A methionine, flanked by leucines along one helix, lay in the middle of the site on this target, a Tat pathway signal sequence domain protein from Acetobacteraceae. All structures and binding outcomes here came from computation rather than measurement.

Target sequence: MMRRAFLAAAASSLAACVSTSSTLTPAQQAESQRWAAAVSAKIRSRIYYPRDPASPQPLTSGTVHVRFSVASSGAIYTPQVMQGSGYPIFDSAALMIVLSASPLPPPPAFLLNDDGTLSLRQRISFVPPGASPPI

Starting minibinder, 85 residues: DREIIKRIIAIIFKKIFEKLFEFFKKNGDIDELQRLFSRYFAKFVKKFPHEFHYIIYYYYEEFQKFIDFLEKLSGKKKKKKTIDI

Structure prediction before any mutation:
């Protein structure tokens, strides 16, 4: 099991003592990764490039970091912008994109905090249609 | 005119937001209020995505303050596991 590999890392993890993913079995880690991939795919399927009809936009790019909570049912609540893009239209669109993805697939029970919730962070990038980012 | 319709929708949205806040103050069941909030707004966002985006953009500070208030009233500034996706 993971305990043999964990023994090799246990001496150093006493200093960290915070990584809950290191306490997961390989099967649990695989399940959590599949769940996270499904969540990311659902959120990414909702991404759109926002337009302000009152003010035709110059084409620009931006990245928003959003934090939100997920209930055991998969319901999303309390979305917040943790790091804005510098463009409020992107920041508000990121909140909409996250809300529109609710409900998510229910998280595996072993990922939930004691209060039955889970916190997620997602980067949402906005790139003008047809533009190629330089790097 | 679409600008007038958007303003009317924004006023209605603000009233709904105030009623959700009033409901929380009366009952104090943060988990139920958060469930109703997420379900209610998620449905509206899917039906009127661009109109809802304009409302969130126009009332951005009020929305963020309401979320901060809800998190504080859940009573727990507990450090929670956060997964990056």
């Amino acid at each position: 099991m993971m305990r043999r590999a964990f023994l090799a890392a246990a001496a150093s993890s006493l200093a960290a003592c915070v990584s809950t993913s290191s306490t997961l079995t390989p099967a649990q880690q695989a399940e959590s990764q599949r769940w996270a991939a499904a969540v990311s795919a659902k959120i990414r399927s909702r991404i759109y490039y926002p337009r302000d009809p009152a003010s035709p936009q110059p084409l620009t790019s931006g990245t928003v970091h959003v934090r939100f909570s997920v209930a055991s049912s998969g319901a999303i609540y309390t979305p917040q912008v943790m790091q804005g893009s510098g463009y409020p239209i992107f920041d508000s669109a990121a909140l909409m994109i996250v809300l529109s993805a609710s409900p998510l697939p229910p998280p595996p029970a072993f990922l939930l905090n004691d209060d039955g919730t889970l916190s997620l962070r997602q980067r949402i990038s906005f790139v003008p249609p047809g533009a190629s980012p330089p790097i | 005119d679409r600008e007038i319709i958007k303003r009317i929708i924004a006023i209605i949205f603000k009233k709904i937001f105030e009623k959700l806040f009033e409901f929380f103050k009366k009952n104090g069941d943060i988990d139920e209020l958060q469930r109703l909030f997420s379900r209610y707004f998620a449905k509206f966002v899917k039906k009127f995505p661009h109109e809802f985006h304009y409302i969130i953009y126009y009332y951005y500070e009020e929305f963020q303050k309401f979320i901060d208030f809800l998190e504080k009233l859940s009573g727990k500034k507990k450090k929670k596991k956060t997964i990056d996706i």

The binder's second and third helices covered that methionine, target M96, and its neighbours L95 and L99. The binder's tail paired as a strand with target S119 to R121. Each trial altered the parent, meaning the best design up to then.

With P49Y, K80Q and I85D in trial 1, predicted binding suffered. Binder Y49 reached target R46, Y48 and M96, but Q80 left target N113 and the pose shifted. Binder D85 lost the isoleucine's packing against target A36, V39 and Q122 and its backbone bond to R121. A carboxylate probably suited that largely nonpolar spot poorly.

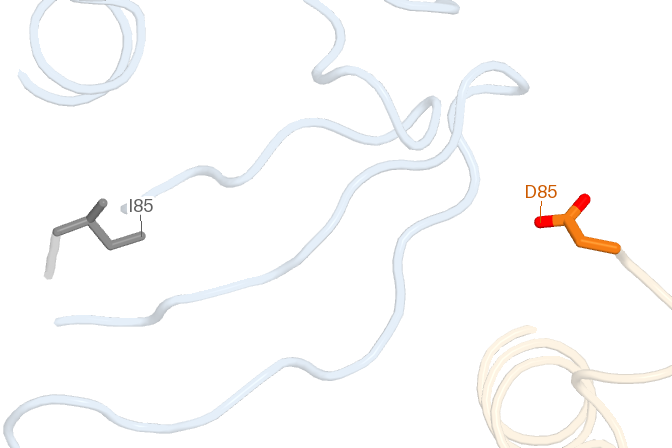
I85D, with the old binder laid onto the new pose, the old side chain gray and the new orange; target residues, blue elsewhere, were too distant to draw. Throughout, dashed lines are the polar contacts of just the one model drawn; the text follows the consensus of the predictions, so the two can differ.

For the F52D and I56R variant in trial 2, the interface was predicted to bind far worse. Binder F52 had covered target M96 and L99, and I56 had met target S92 and L95. No reliable pose emerged, plausibly because charges replaced hydrophobic contacts.

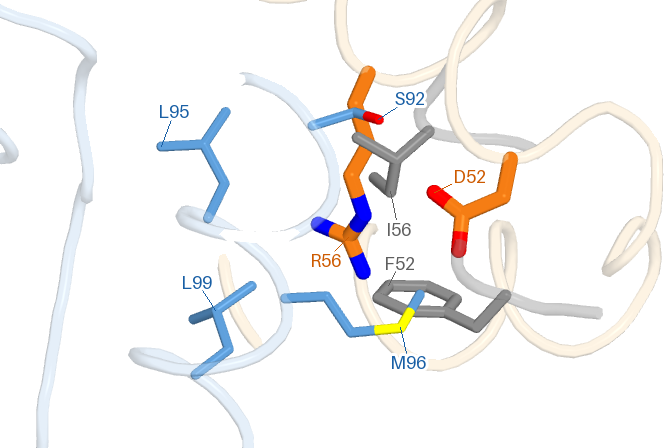
F52D and I56R beside target S92, L95, M96 and L99.

In trial 3, the binder bearing Q34W and A42F was modelled to stick less well than the parent. Binder W34 kept target Y77 and added T78, while binder F42 and F41 met target S102 and L99, respectively. These added contacts did not explain the loss.

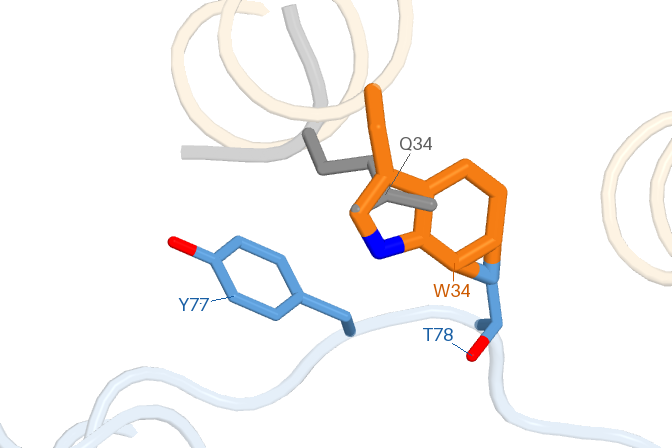
Q34W with target Y77 and T78.

Trial 4, P49M with D68T, was a predicted setback. Binder M49 lay against target Y48, M96 and S100, where proline had only grazed M96, but T68 lost the hydrogen bond to target Q80. The pose shifted and binder F52 left target M96, so the longer side chain may have disturbed its neighbours.

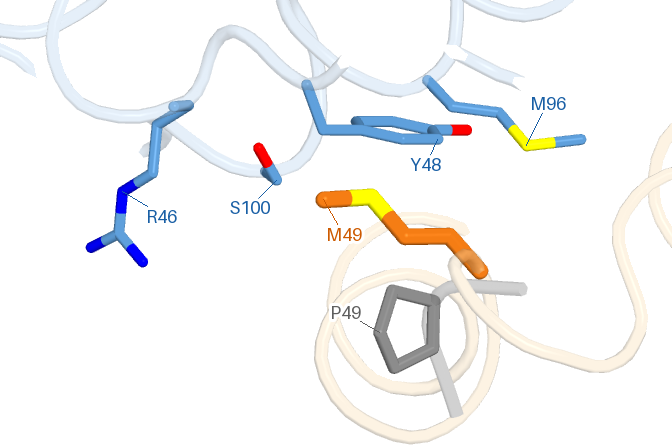
P49M among target R46, Y48, M96 and S100.

In trial 5, the Q64N and I85V variant seemed, as computed, to bind about as strongly as the parent. Binder position 64 remained marginal. V85 preserved the packing with target A36, V39 and Q122 and the backbone bond to R121, suggesting that a smaller branched hydrophobe sufficed.

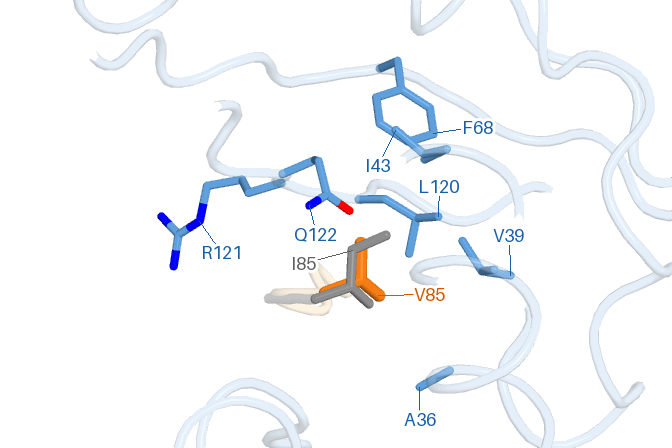
I85V with nearby target residues, including A36, V39, R121 and Q122.

The Y57F and K80R variant of trial 6 was predicted to perform on par with the parent. Binder F57 held target P88, I89 and S92 without the hydroxyl. Binder R80 added a salt bridge to target D115 and a hydrogen bond to T117, perhaps worth little in competition with water.

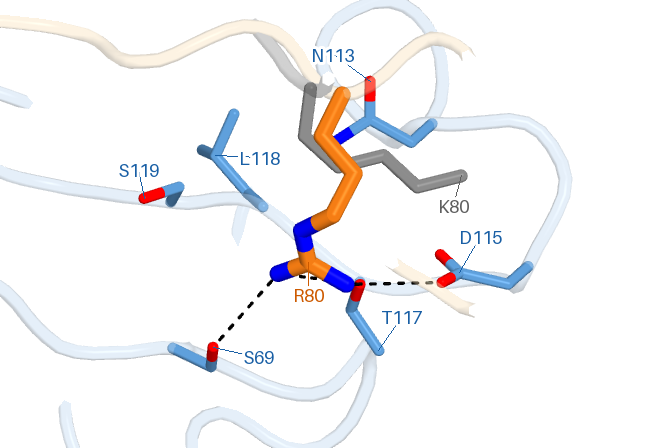
K80R near target N113, D115 and T117.

With P49F and E71K in trial 7, predicted binding suffered greatly, and the binder could not be placed reliably. Binder E71 had formed a salt bridge with target R67, which lysine might repel. However, every variant replacing binder P49 also fared worse, so the charge reversal could not take sole blame.

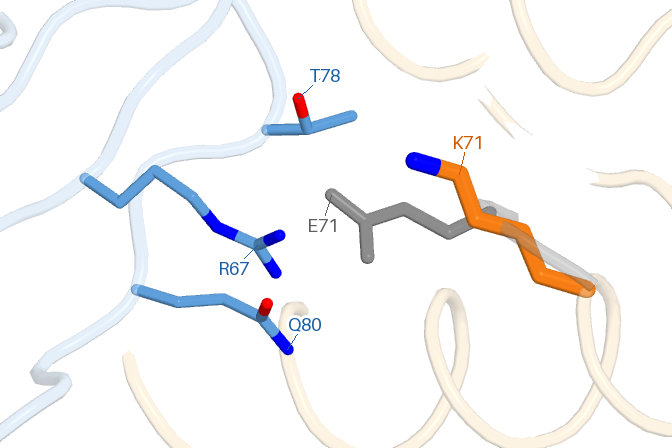
E71K, laid onto the parent's pose, with target R67, T78 and Q80.

For V45L with T82K in trial 8, the modelled interface bound worse. In a different pose, binder L45 kept target M96 and S100 but lost L99. Binder K82 gave up threonine's hydrogen bond to target S119 and its packing along that strand. Both original residues were beta-branched, a shape that may have fitted better.

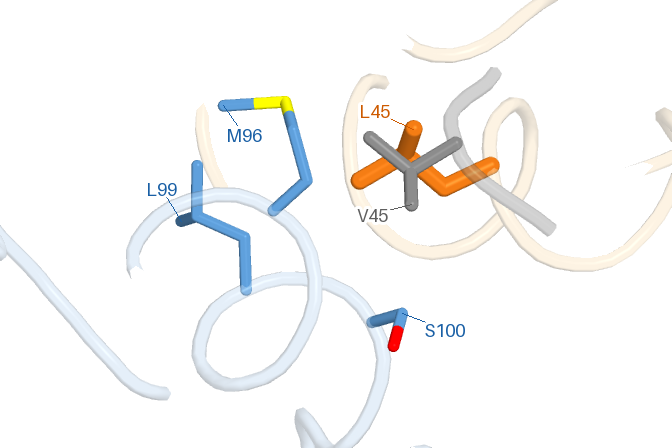
V45L against target M96, L99 and S100.

The binder bearing F63L and D84Y in trial 9 was expected to stick far worse than the parent. Binder F63 had rested on target P79 and L95, and D84 had formed a salt bridge with target R121. Losing either the ring or the charge could have mattered, but no dependable pose showed which.

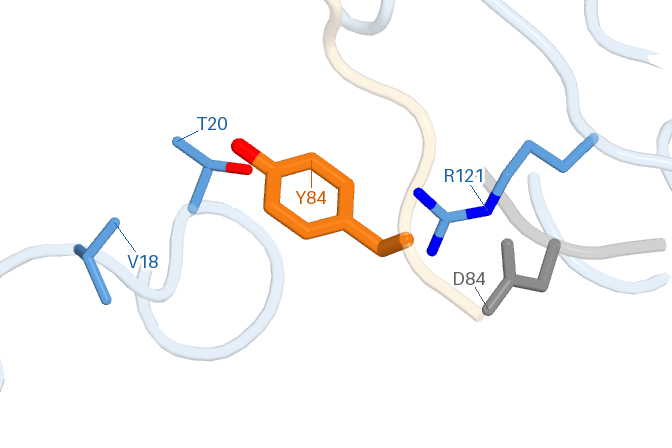
D84Y, laid onto the parent's pose, with target V18, T20 and R121.

Trial 10, combining F63N, I83Y and I85M, was a large predicted setback, and its pose was uncertain too. Binder I83 had nestled among target L111, L118 and L120, where tyrosine may have been too bulky. Binder N63 also removed a ring from target L95, and M85 replaced a branched contact with target A36 and V39.

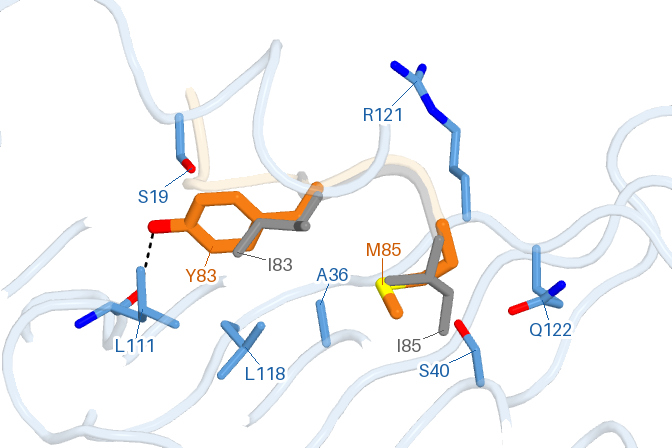
I83Y and I85M near target A36, L111, L118, R121 and Q122.

In trial 11, the F41L and I56L variant appeared in the prediction to bind more strongly than the parent. Binder L41 met target L99, where phenylalanine had made no lasting contact, and L56 kept target L95 while trading S92 for M96. Together the leucines probably fitted the hydrophobic patch better. Both were carried forward.

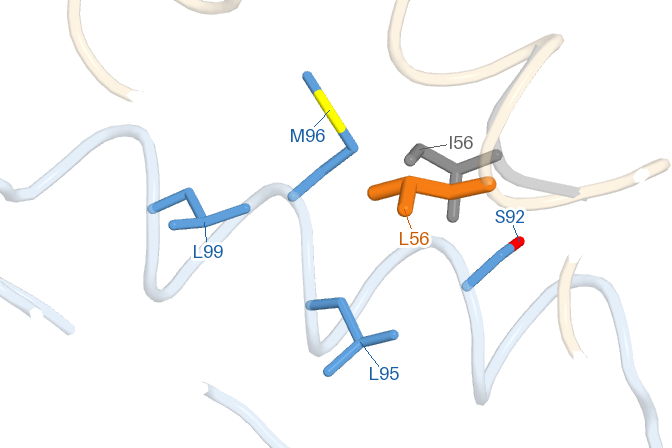
I56L with target S92, L95, M96 and L99.

The I9V, Q34M and F63Y variant of trial 12 was computed to perform better than the parent. Binder V9 stayed off the interface and M34 only brushed target T78. Binder Y63 retained target L95 and hydrogen-bonded to the backbone of P79, a plausible source of the gain, although binder S38 lost its bond to target I76. All three changes were kept.

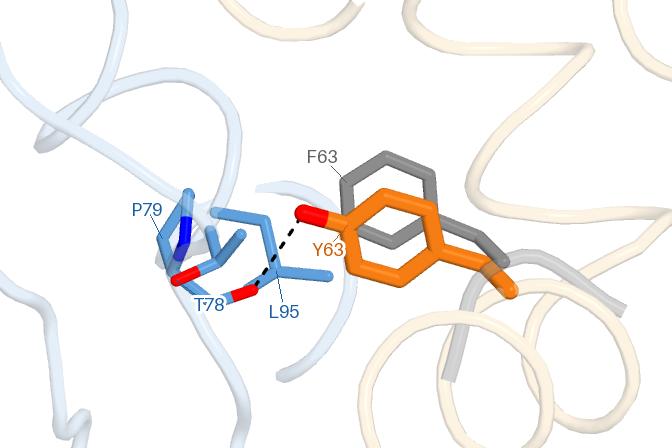
F63Y beside target T78, P79 and L95.

With M34H and S38I in trial 13, predicted binding fell sharply. Binder H34 made no stable contact, while I38 pressed against target I76 and Y77. Farther off, binder H53 lost packing with target S92 and a bond to the A93 backbone, hinting that the added bulk unsettled the helices.

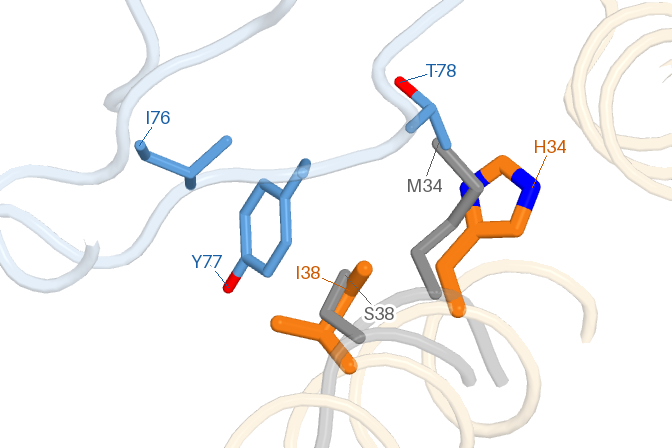
M34H and S38I with target I76, Y77 and T78.

For M34S, I67Q and K76N in trial 14, the modelled interface bound much as before. Binder S34 still skimmed target T78, Q67 kept target Q80 but lost T78, and N76 hydrogen-bonded to target D115. New polar contacts may have offset the lost packing. The parent stayed.

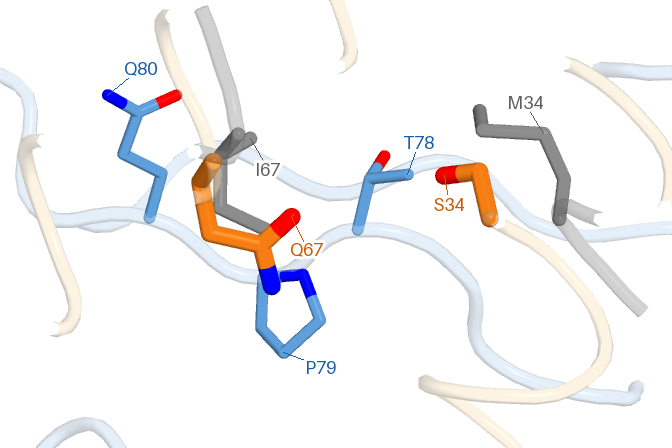
M34S and I67Q near target T78, P79 and Q80.

In trial 15, the binder bearing A42V and S74R was predicted to stick better than the parent. Binder V42 reached target S102, which alanine had not held, while R74 only grazed target D115. Binder S38 and K46 gained bonds to the target backbone at T78 and S102, and binder K80 paired with target D115. Valine may have filled a small gap, though its effect was not isolated. Both changes were carried forward.

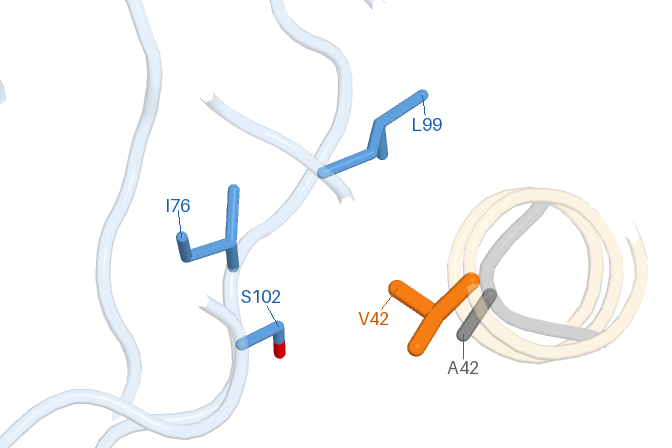
A42V with target I76, L99 and S102.

Trial 16, H53N with K81H, was likely a wash for predicted binding, and was not kept. Binder N53 lost the hydrogen bonds to target Y48 and S92 but still touched M96, while H81 retained the backbone bond to target N113. Renewed packing by binder F52, L56 and Y60 may have compensated.

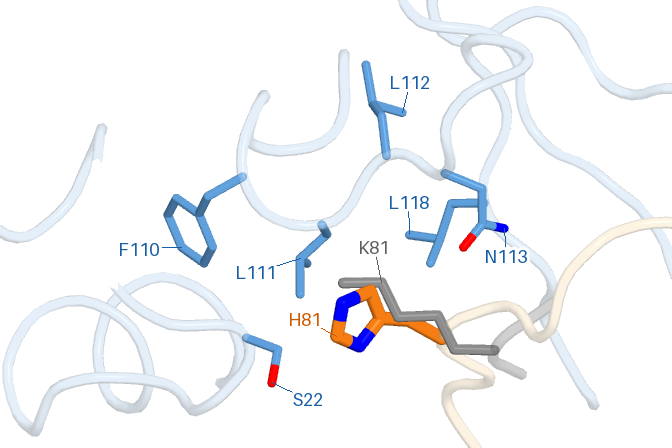
K81H beside target F110, L111, L112 and N113.

In trial 17, the Q64N, K77R and K78N variant seemed, as modelled, to bind about as strongly as the parent, which stayed. The shorter binder N64 lost hydrogen bonds to target Q80 and V81, N78 lost the salt bridge to target D114, and R77 remained free. Those polar contacts apparently contributed little.

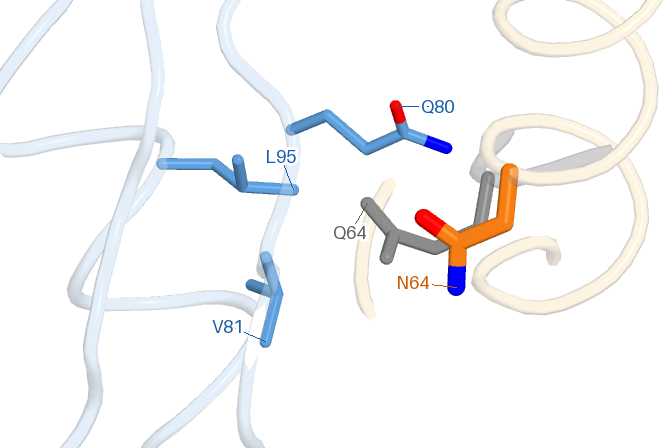
Q64N with target Q80, V81 and L95.

The H53L and Y60P variant of trial 18 was predicted to perform worse than the parent. Binder L53 touched target I89, S92 and A93 without histidine's hydrogen bonds. Binder P60 abandoned target V81, D91 and L95, and may also have strained its own helix.

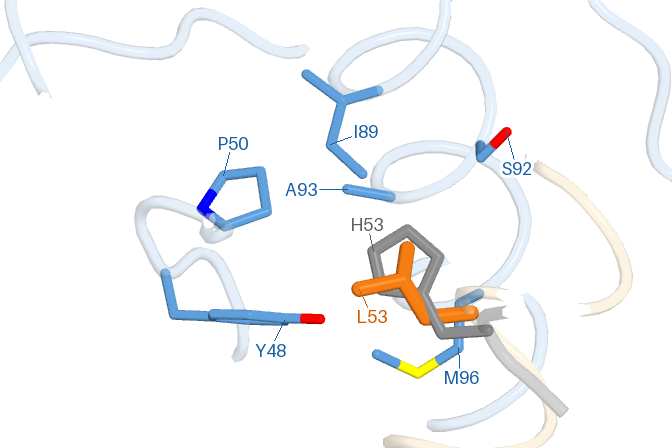
H53L among target Y48, P50, I89, S92, A93 and M96.

With V45K and Y60I in trial 19, computed binding weakened. Binder K45 lost target L99, as leucine had earlier, and I60 kept target D91 and L95 but no longer reached V81. A charge beside the hydrophobic patch and the missing ring were both plausible costs.

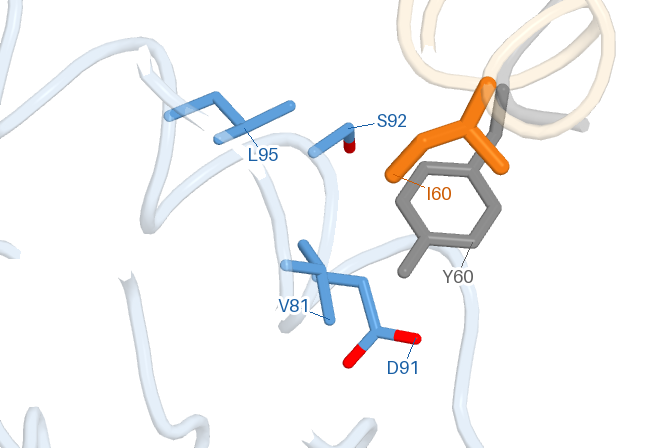
Y60I with target V81, D91, S92 and L95.

The best design overall came from trial 15 and carried I9V, Q34M, F41L, A42V, I56L, F63Y and S74R. It was predicted to bind far better than the start, with a confidently modelled interface.

Final sequence: DREIIKRIVAIIFKKIFEKLFEFFKKNGDIDELMRLFSRYLVKFVKKFPHEFHYILYYYYEEYQKFIDFLEKLRGKKKKKKTIDI

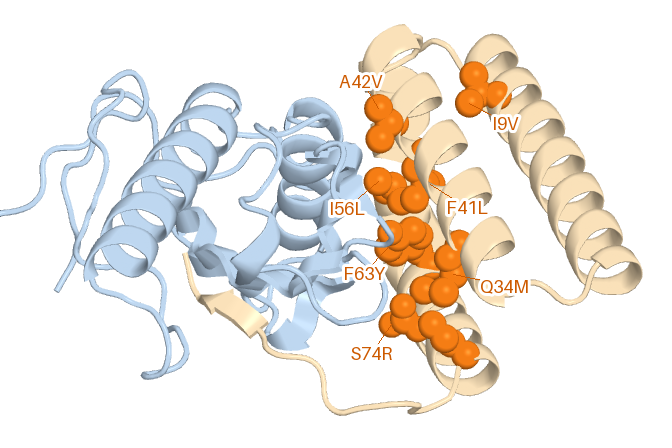
The final complex, with the target pale blue, the binder pale orange and side chains differing from the start as orange spheres.

The predictions favored aliphatic cover over target L95, M96, L99 and S102, with leucines at binder 41 and 56 and valines at 42 and 45. They also favored tyrosines at binder 60 and 63, the latter bonding to the target backbone, and a small polar residue at 38. In the binder's tail, they favored T82, I83 and D84 paired with the target strand, followed by isoleucine or valine at 85. Binder positions 57, 64, 67 and 81 tolerated substitution, and 53 accepted asparagine.

Because changes always came in groups, these preferences remained inferences. The predictions argued against charges at binder 45, 52, 56, 82 or 85, bulkier residues at 38 or 83, phenylalanine at 42, proline at 60, replacing P49, and giving up the acids that faced target R67 and R121.